User: An arginine in a loop of this target sits beside a patch rich in phenylalanines. The target is a YybH family protein from Sphingobacterium, possibly one domain of it, and its partner is an 88-residue minibinder.

Target: MGNLAEKEITSILQEYANSINTARTDMISSFYTEDGLFMPEGFKTLAKAQLLFKRSGNFFERKEFNITYAIENISIDTDYAFVAAAASTSTKDVVSDIVSEKKSQDFFVFRKEAGQWKIFRYMFNNLSTIAS

Starting binder: MKKKGKFMTKSDFFSLFVADAIFNEVFEEAVEELEKKGNKKKIEKVEKELEKEFDEFEKAVDKEEDFKELVKKFEKAANKILEKVKKQ

Structure prediction before any mutation:
Amino acid sequence: MGNLAEKEITSILQEYANSINTARTDMISSFYTEDGLFMPEGFKTLAKAQLLFKRSGNFFERKEFNITYAIENISIDTDYAFVAAAASTSTKDVVSDIVSEKKSQDFFVFRKEAGQWKIFRYMFNNLSTIAS
Amino acid sequence: MKKKGKFMTKSDFFSLFVADAIFNEVFEEAVEELEKKGNKKKIEKVEKELEKEFDEFEKAVDKEEDFKELVKKFEKAANKILEKVKKQ
Repeated sequence: MGNLAEKEITSILQEYANSINTARTDMISSFYTEDGLFMPEGFKTLAKAQLLFKRSGNFFERKEFNITYAIENISIDTDYAFVAAAASTSTKDVVSDIVSEKKSQDFFVFRKEAGQWKIFRYMFNNLSTIAS
Repeated sequence: MKKKGKFMTKSDFFSLFVADAIFNEVFEEAVEELEKKGNKKKIEKVEKELEKEFDEFEKAVDKEEDFKELVKKFEKAANKILEKVKKQ
């Protein structure tokens, strides 16, 4: 268990969120292990190889979407880390200027792959909606 | 009176990941079928048909419709295109 590993994982989560927020969809799959899985609530599981984003990449650029992660619990074992996070997502209605914020309970398993922490499993479930 | 815009959930946003995956998987399978049958000239037509369906999905997303149902509808439309390719 190391302070360094926790800092590395925190940084990777921030970079992952930033890639989404800036529509760098070309980088998203690189955060996953070769056998990594993304398991979004309500939709089928996607393997790393399915995260190509050839079509939706331009679509991402047109959407105003922001996600941040706050780590609530992290447990690190030799080659695995288990992260419970609160995710906040926000969108802004450009017509009304109303901001909608939504929260989810997110869970990541990180695993070292070639000496680097990568996402092995990522899933979430949605919680309550917060309106401004 | 201002028009209310769209509020996108995390699941709604990530449905785009799923739709992209469906497009790519269906197109790759259609190309394999067309090449096996010697119909490489039809690849561009199939791609345009899939793009038209994806454009309809995108337009529906902009209208604040049920994203889960939209992905199912796109998947169904994409698979119909693939069935036609398999039947020639």

How do they meet?

Expert: The binder's first helix lies across target F38, F53, F60 and F124, its second passes that arginine, R55, and its third reaches target F43. All structures and outcomes here come from a prediction model, with no binding measured. Each trial is compared with the baseline, the best design so far.

User: What does K4L+F14Y+A21Q do?

Expert: It is predicted to weaken binding. Binder F14 normally rests against target I20, F38 and F124, where a hydroxyl might be awkward, but the variant cannot be placed reliably, so the cause is unclear.

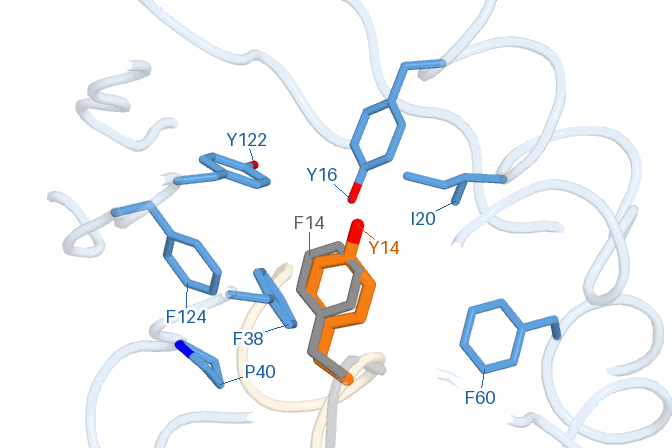
F14Y is shown near target I20, F38 and F124, with the old side chain gray, the new one orange and target residues blue. These views use one predicted model apiece and draw its polar contacts as dashes; a bond that most other predictions lack is treated as absent in the text.

User: And M8V+E47R+E58K?

Expert: This trial is predicted to be harmless, though no gain. Binder position 8 leaves target K63, position 47 loses its salt bridge to target R55, and position 58 only grazes target F59. These contacts seem dispensable, or are offset by new ones nearby. The baseline stays.

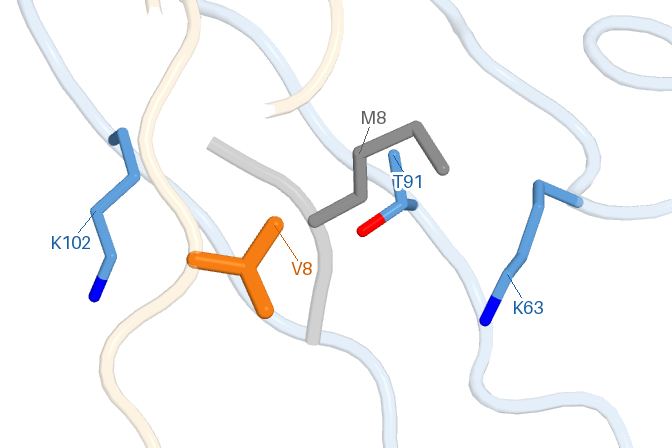
M8V is shown with target K63, T91 and K102.

User: What about F13Y+D20F+E47K?

Expert: Affinity is expected to stay about level, so the baseline holds. Binder Y13 keeps the old ring's contacts and adds target K63, while K47 loses the R55 bridge. Binder F20 gives up hydrogen bonds to the target backbone from F53 to S56 but lies against F53, R55, S56 and F60, which may compensate.

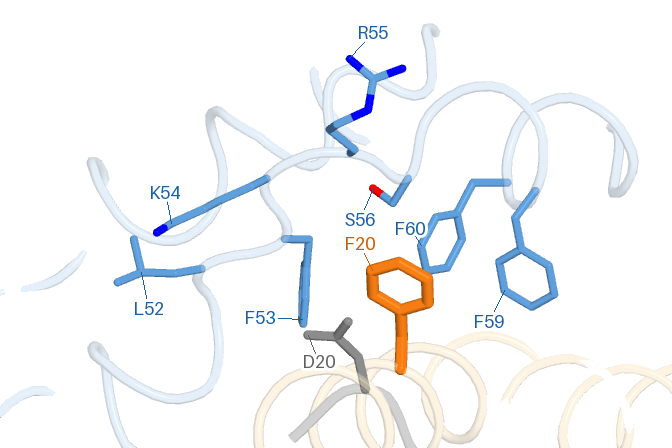
D20F is shown with target F53, R55, S56 and F60.

User: Next is S11L+D20N+E25Y+F54Y.

Expert: That is computed to be strongly unfavorable. The changes touch binder S11's hydrogen bond to target N126, D20's hold on the target loop, E25's links to target K44 and Q50, and F54's contact with target R55. No dependable complex emerges to show which matters.

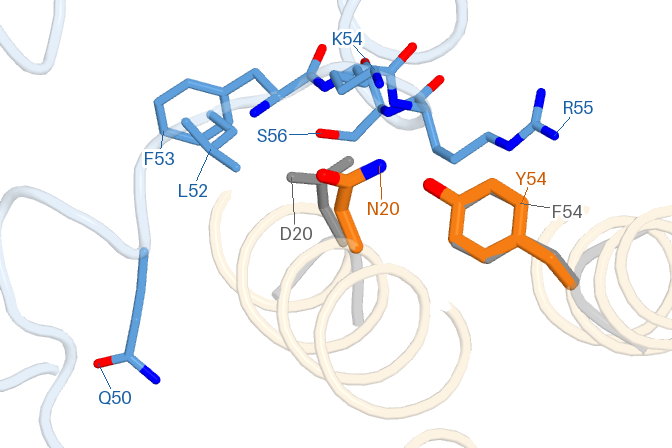
D20N and F54Y, with the variant laid onto the earlier pose, are shown near target F53, K54 and R55.

User: How does K2Y+E25A+F54R+D62E fare?

Expert: It is expected to reduce affinity. Alanine cannot keep binder E25's salt bridge to target K44, and arginine at 54 would bring a like charge toward target R55. Both explanations are tentative, since the binder's position is uncertain.

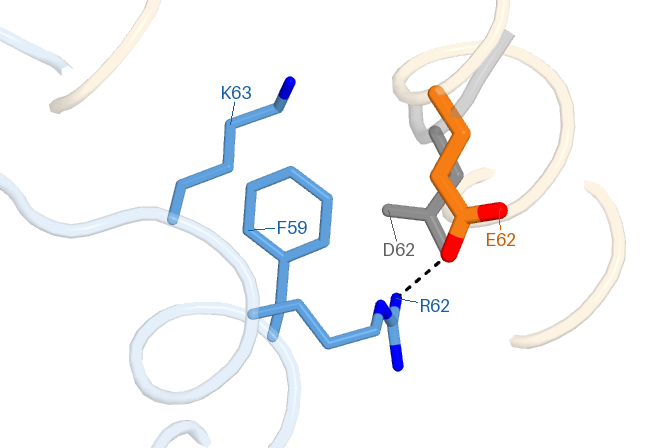
D62E is shown with target F59, R62 and K63.

User: What happens with L16F+F17S+D20S?

Expert: The prediction is that it is harmful. In the baseline, binder F17 sits among target I28, F38, F53 and F60, with L16 against target F59 and F60. Serine at 17 would probably leave that oily pocket underfilled, though the model settles on no clear arrangement.

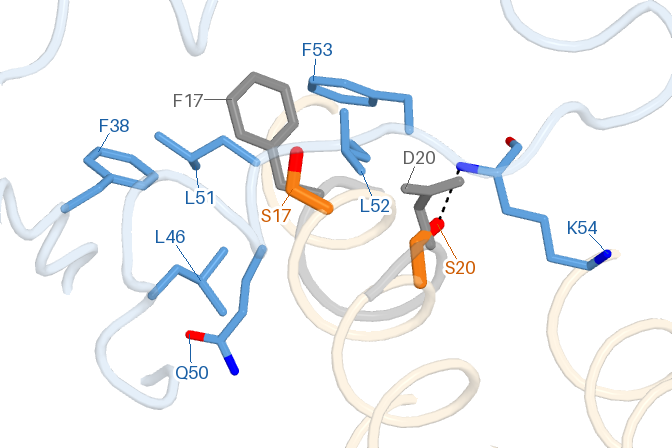
D20S and F17S are shown near target F38, L52 and F53.

User: And F13A+F17L+F67P?

Expert: These changes are predicted to strengthen binding greatly, and all three enter the baseline. Binder A13 still meets target F60 and F65 but leaves I20. Binder L17 keeps target I28, F53 and F60, trading F38 for T25, and P67 only brushes target F43, as the old ring did. Binder D20 gains a salt bridge to target R55. Smaller side chains may let the helix seat better, but no single change can be credited.

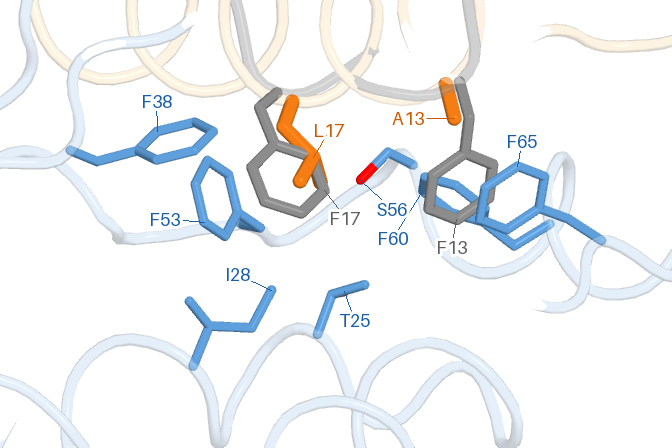
F17L and F13A are shown with target I28, F53, F60 and F65.

User: From there, what does F7N+L17Y+V18F do?

Expert: It is expected to reduce affinity sharply. Binder Y17 loses target I28 and meets S56, while F18 spreads onto target P40 and L46. Binder position 7 leaves target S90 and T91. The larger rings may push the helix out of its seat.

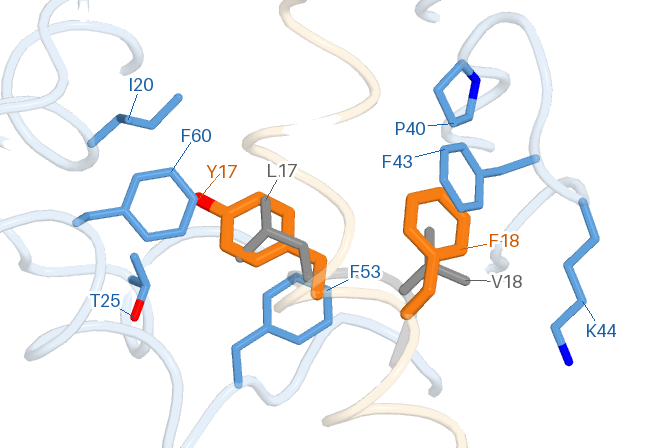
L17Y and V18F are shown with target T25, P40, F43 and F53.

User: What of A13M+F14W+L17A+D20E?

Expert: The combination is computed to be highly unfavorable. Binder A17 retains only target F53, suggesting an emptied pocket. Binder M13 reaches target I20, but W14 exchanges target Y122 for F53, and E20 loses the salt bridge to target R55 despite keeping its charge.

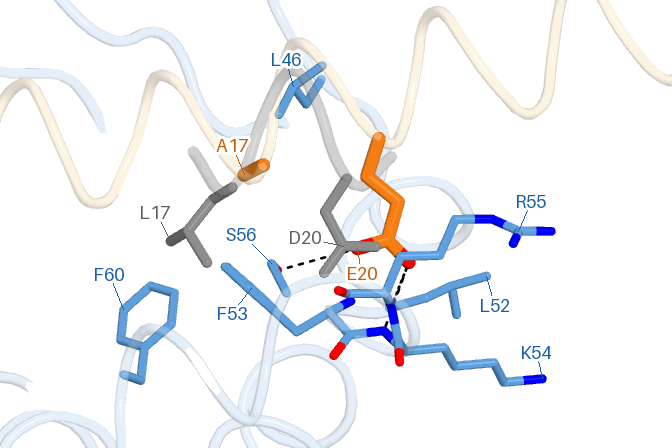
D20E and L17A are shown with target F53, K54, R55 and F60.

User: And G5A+K10Y+N24Y+D62Q?

Expert: Binding is predicted to weaken greatly. Binder K10 reaches a polar spot amid the target's hydrophobic residues, bonding with S104, D106 and Y122; tyrosine keeps only the Y122 bond. Binder Y24 loses hydrogen bonds to target L52 and R55, and Q62 loses salt bridges to target R62 and K63. Added surface contact apparently cannot replace these pairings.

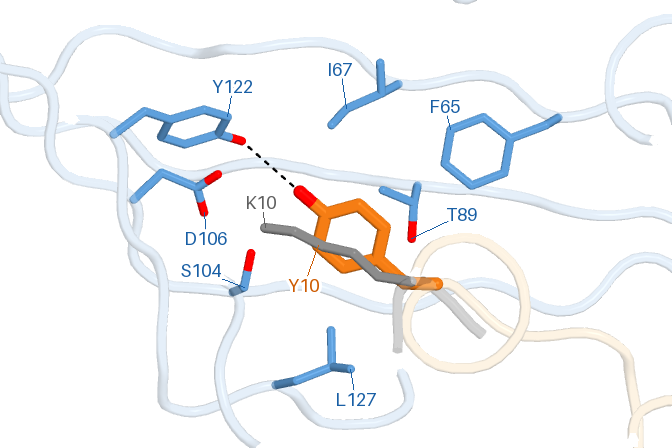
K10Y is shown with target S104, D106 and Y122.

User: How about K3R+L17A+V18A+A21S?

Expert: This is predicted to be very harmful. Binder A17 no longer reaches target T25 or I28, and A18 loses target K44. Binder S21 finds a hydrogen bond to target Q50's backbone, but that seems little return for the lost nonpolar contact.

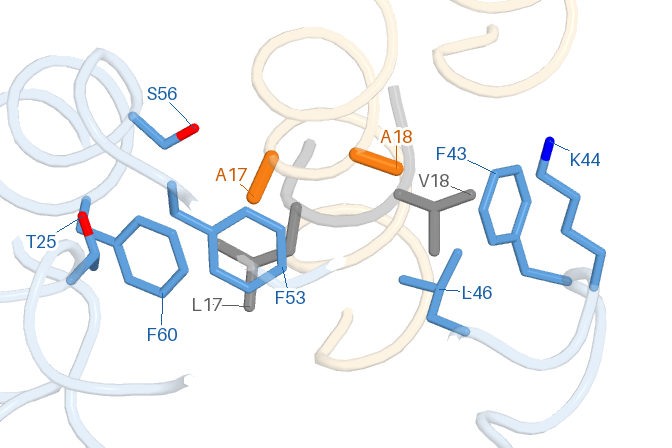
L17A and V18A are shown with target T25, F43, K44 and F53.

User: What does M1Q+K10D+S11Y give?

Expert: It is computed to be unfavorable. Binder D10 abandons the lysine's partners and touches only target L127, plausibly because it is short and repelled by target D106. Binder Y11 gains a hydrogen bond to target E41 and contact with F43 and F124, apparently without making up the loss.

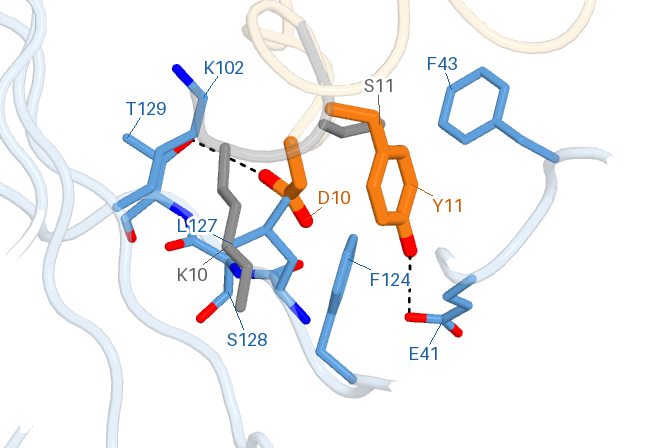
K10D and S11Y, with the old binder laid onto the new pose, are shown near target E41, F43, F124 and L127.

User: And F14L+L17V+D20S+A21F?

Expert: Affinity is expected to fall steeply. The changes shrink the binder's hydrophobic anchors at 14 and 17, remove D20's charge beside target R55, and add bulk where A21 meets target L46. Without a trustworthy modelled complex, their effects cannot be separated.

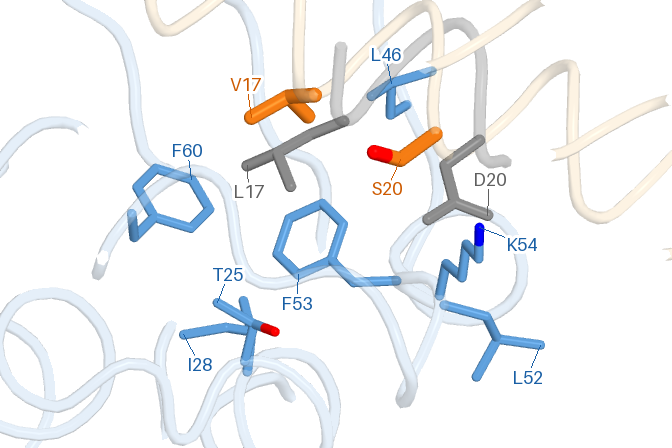
D20S and L17V are shown near target I28, F53, K54 and F60.

User: What about K10F+D20E+D62E?

Expert: It is predicted to weaken binding severely. Binder F10 touches target F65, T89 and F124, but its ring cannot hydrogen-bond to S104, D106 or Y122. Binder E20 again lacks the bridge to target R55, and E62 keeps target R62 but loses K63. The lost polar links at 10 and 20 are the likelier causes.

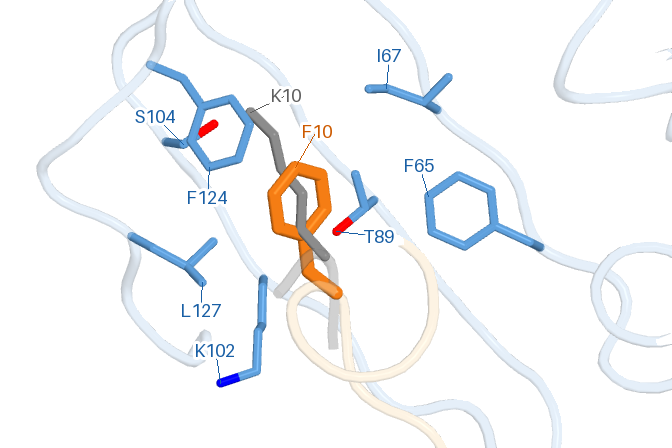
K10F is shown with target F65, T89, S104 and F124.

User: How does K4R+F14Y+E25V+D62V turn out?

Expert: The set is predicted to be harmful. Binder Y14 keeps its neighbors and adds hydrogen bonds to target Y69 and Y122. However, binder V25 loses the hydrogen bond to target Q50, and V62 loses the bridges to target R62 and K63. Removing those acids may be the cost, although the tyrosine is not cleared.

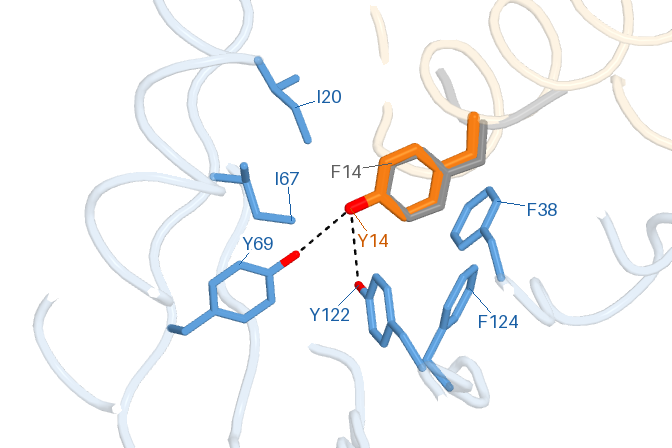
F14Y is shown with target F38, Y69, Y122 and F124.

User: And M1N+T9S+K10Q+D62E?

Expert: This trial is expected to enhance affinity, and its changes all join the baseline. Binder Q10 hydrogen-bonds to target S104, D106 and Y122, so a neutral amide appears able to serve this spot. Binder E62 keeps target F59 and R62, N1 and S9 make little or no contact, and M8 gains a backbone hydrogen bond to target T89. The glutamine is a plausible contributor, but it is not tested alone.

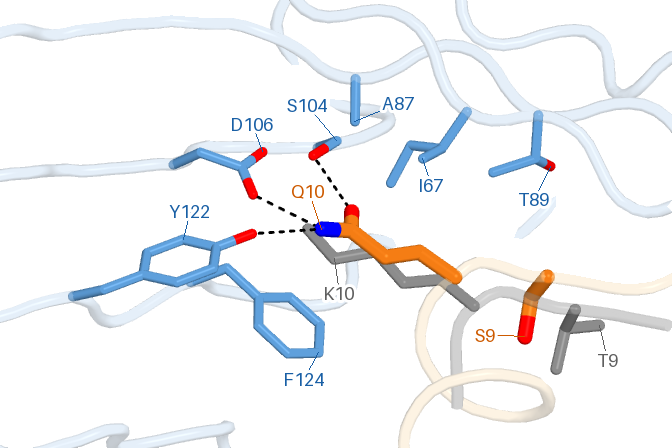
K10Q and T9S are shown with target T89, S104, D106 and Y122.

User: Which design is best overall, and what does this target want?

Expert: The best carries M1N+T9S+K10Q+F13A+F17L+D62E+F67P. It is computed to be far more favorable than the start, with a confidently modelled interface.

Final binder: NKKKGKFMSQSDAFSLLVADAIFNEVFEEAVEELEKKGNKKKIEKVEKELEKEFDEFEKAVEKEEDPKELVKKFEKAANKILEKVKKQ

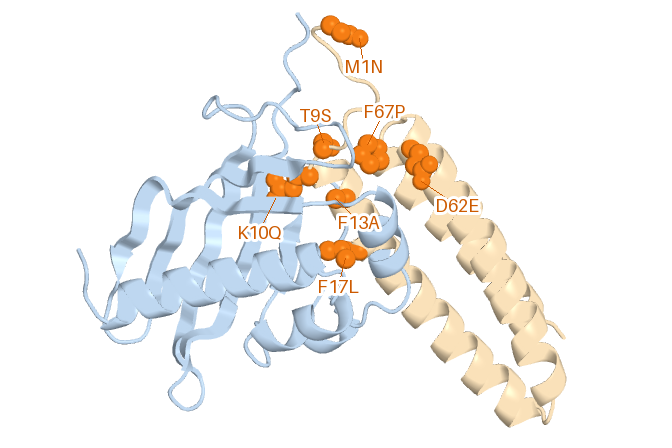
The whole final complex is shown with the target pale blue, the binder pale orange and the changed side chains as orange spheres.

The predictions favor a first helix with closely fitted hydrophobic side chains: alanine at binder 13 against target F60 and F65, phenylalanine at 14 against F38, Y122 and F124, leucine at 17 among I28, F53 and F60, and valine at 18 beside F43. Binder position 10 suits a long hydrogen-bonding side chain, glutamine or lysine, that reaches target S104, D106 and Y122.

At the rim, they favor aspartate at binder 20 and asparagine at 24 for the target loop around R55, although phenylalanine at 20 is tolerated in the starting background. Acids at binder 25 and 62 complement target K44 and R62.

Since every trial combines changes, the cautions are inferences: avoid rings or aspartate at binder 10, very small residues or tyrosine at 17, glutamate at 20, and stripping the acids from 25 and 62.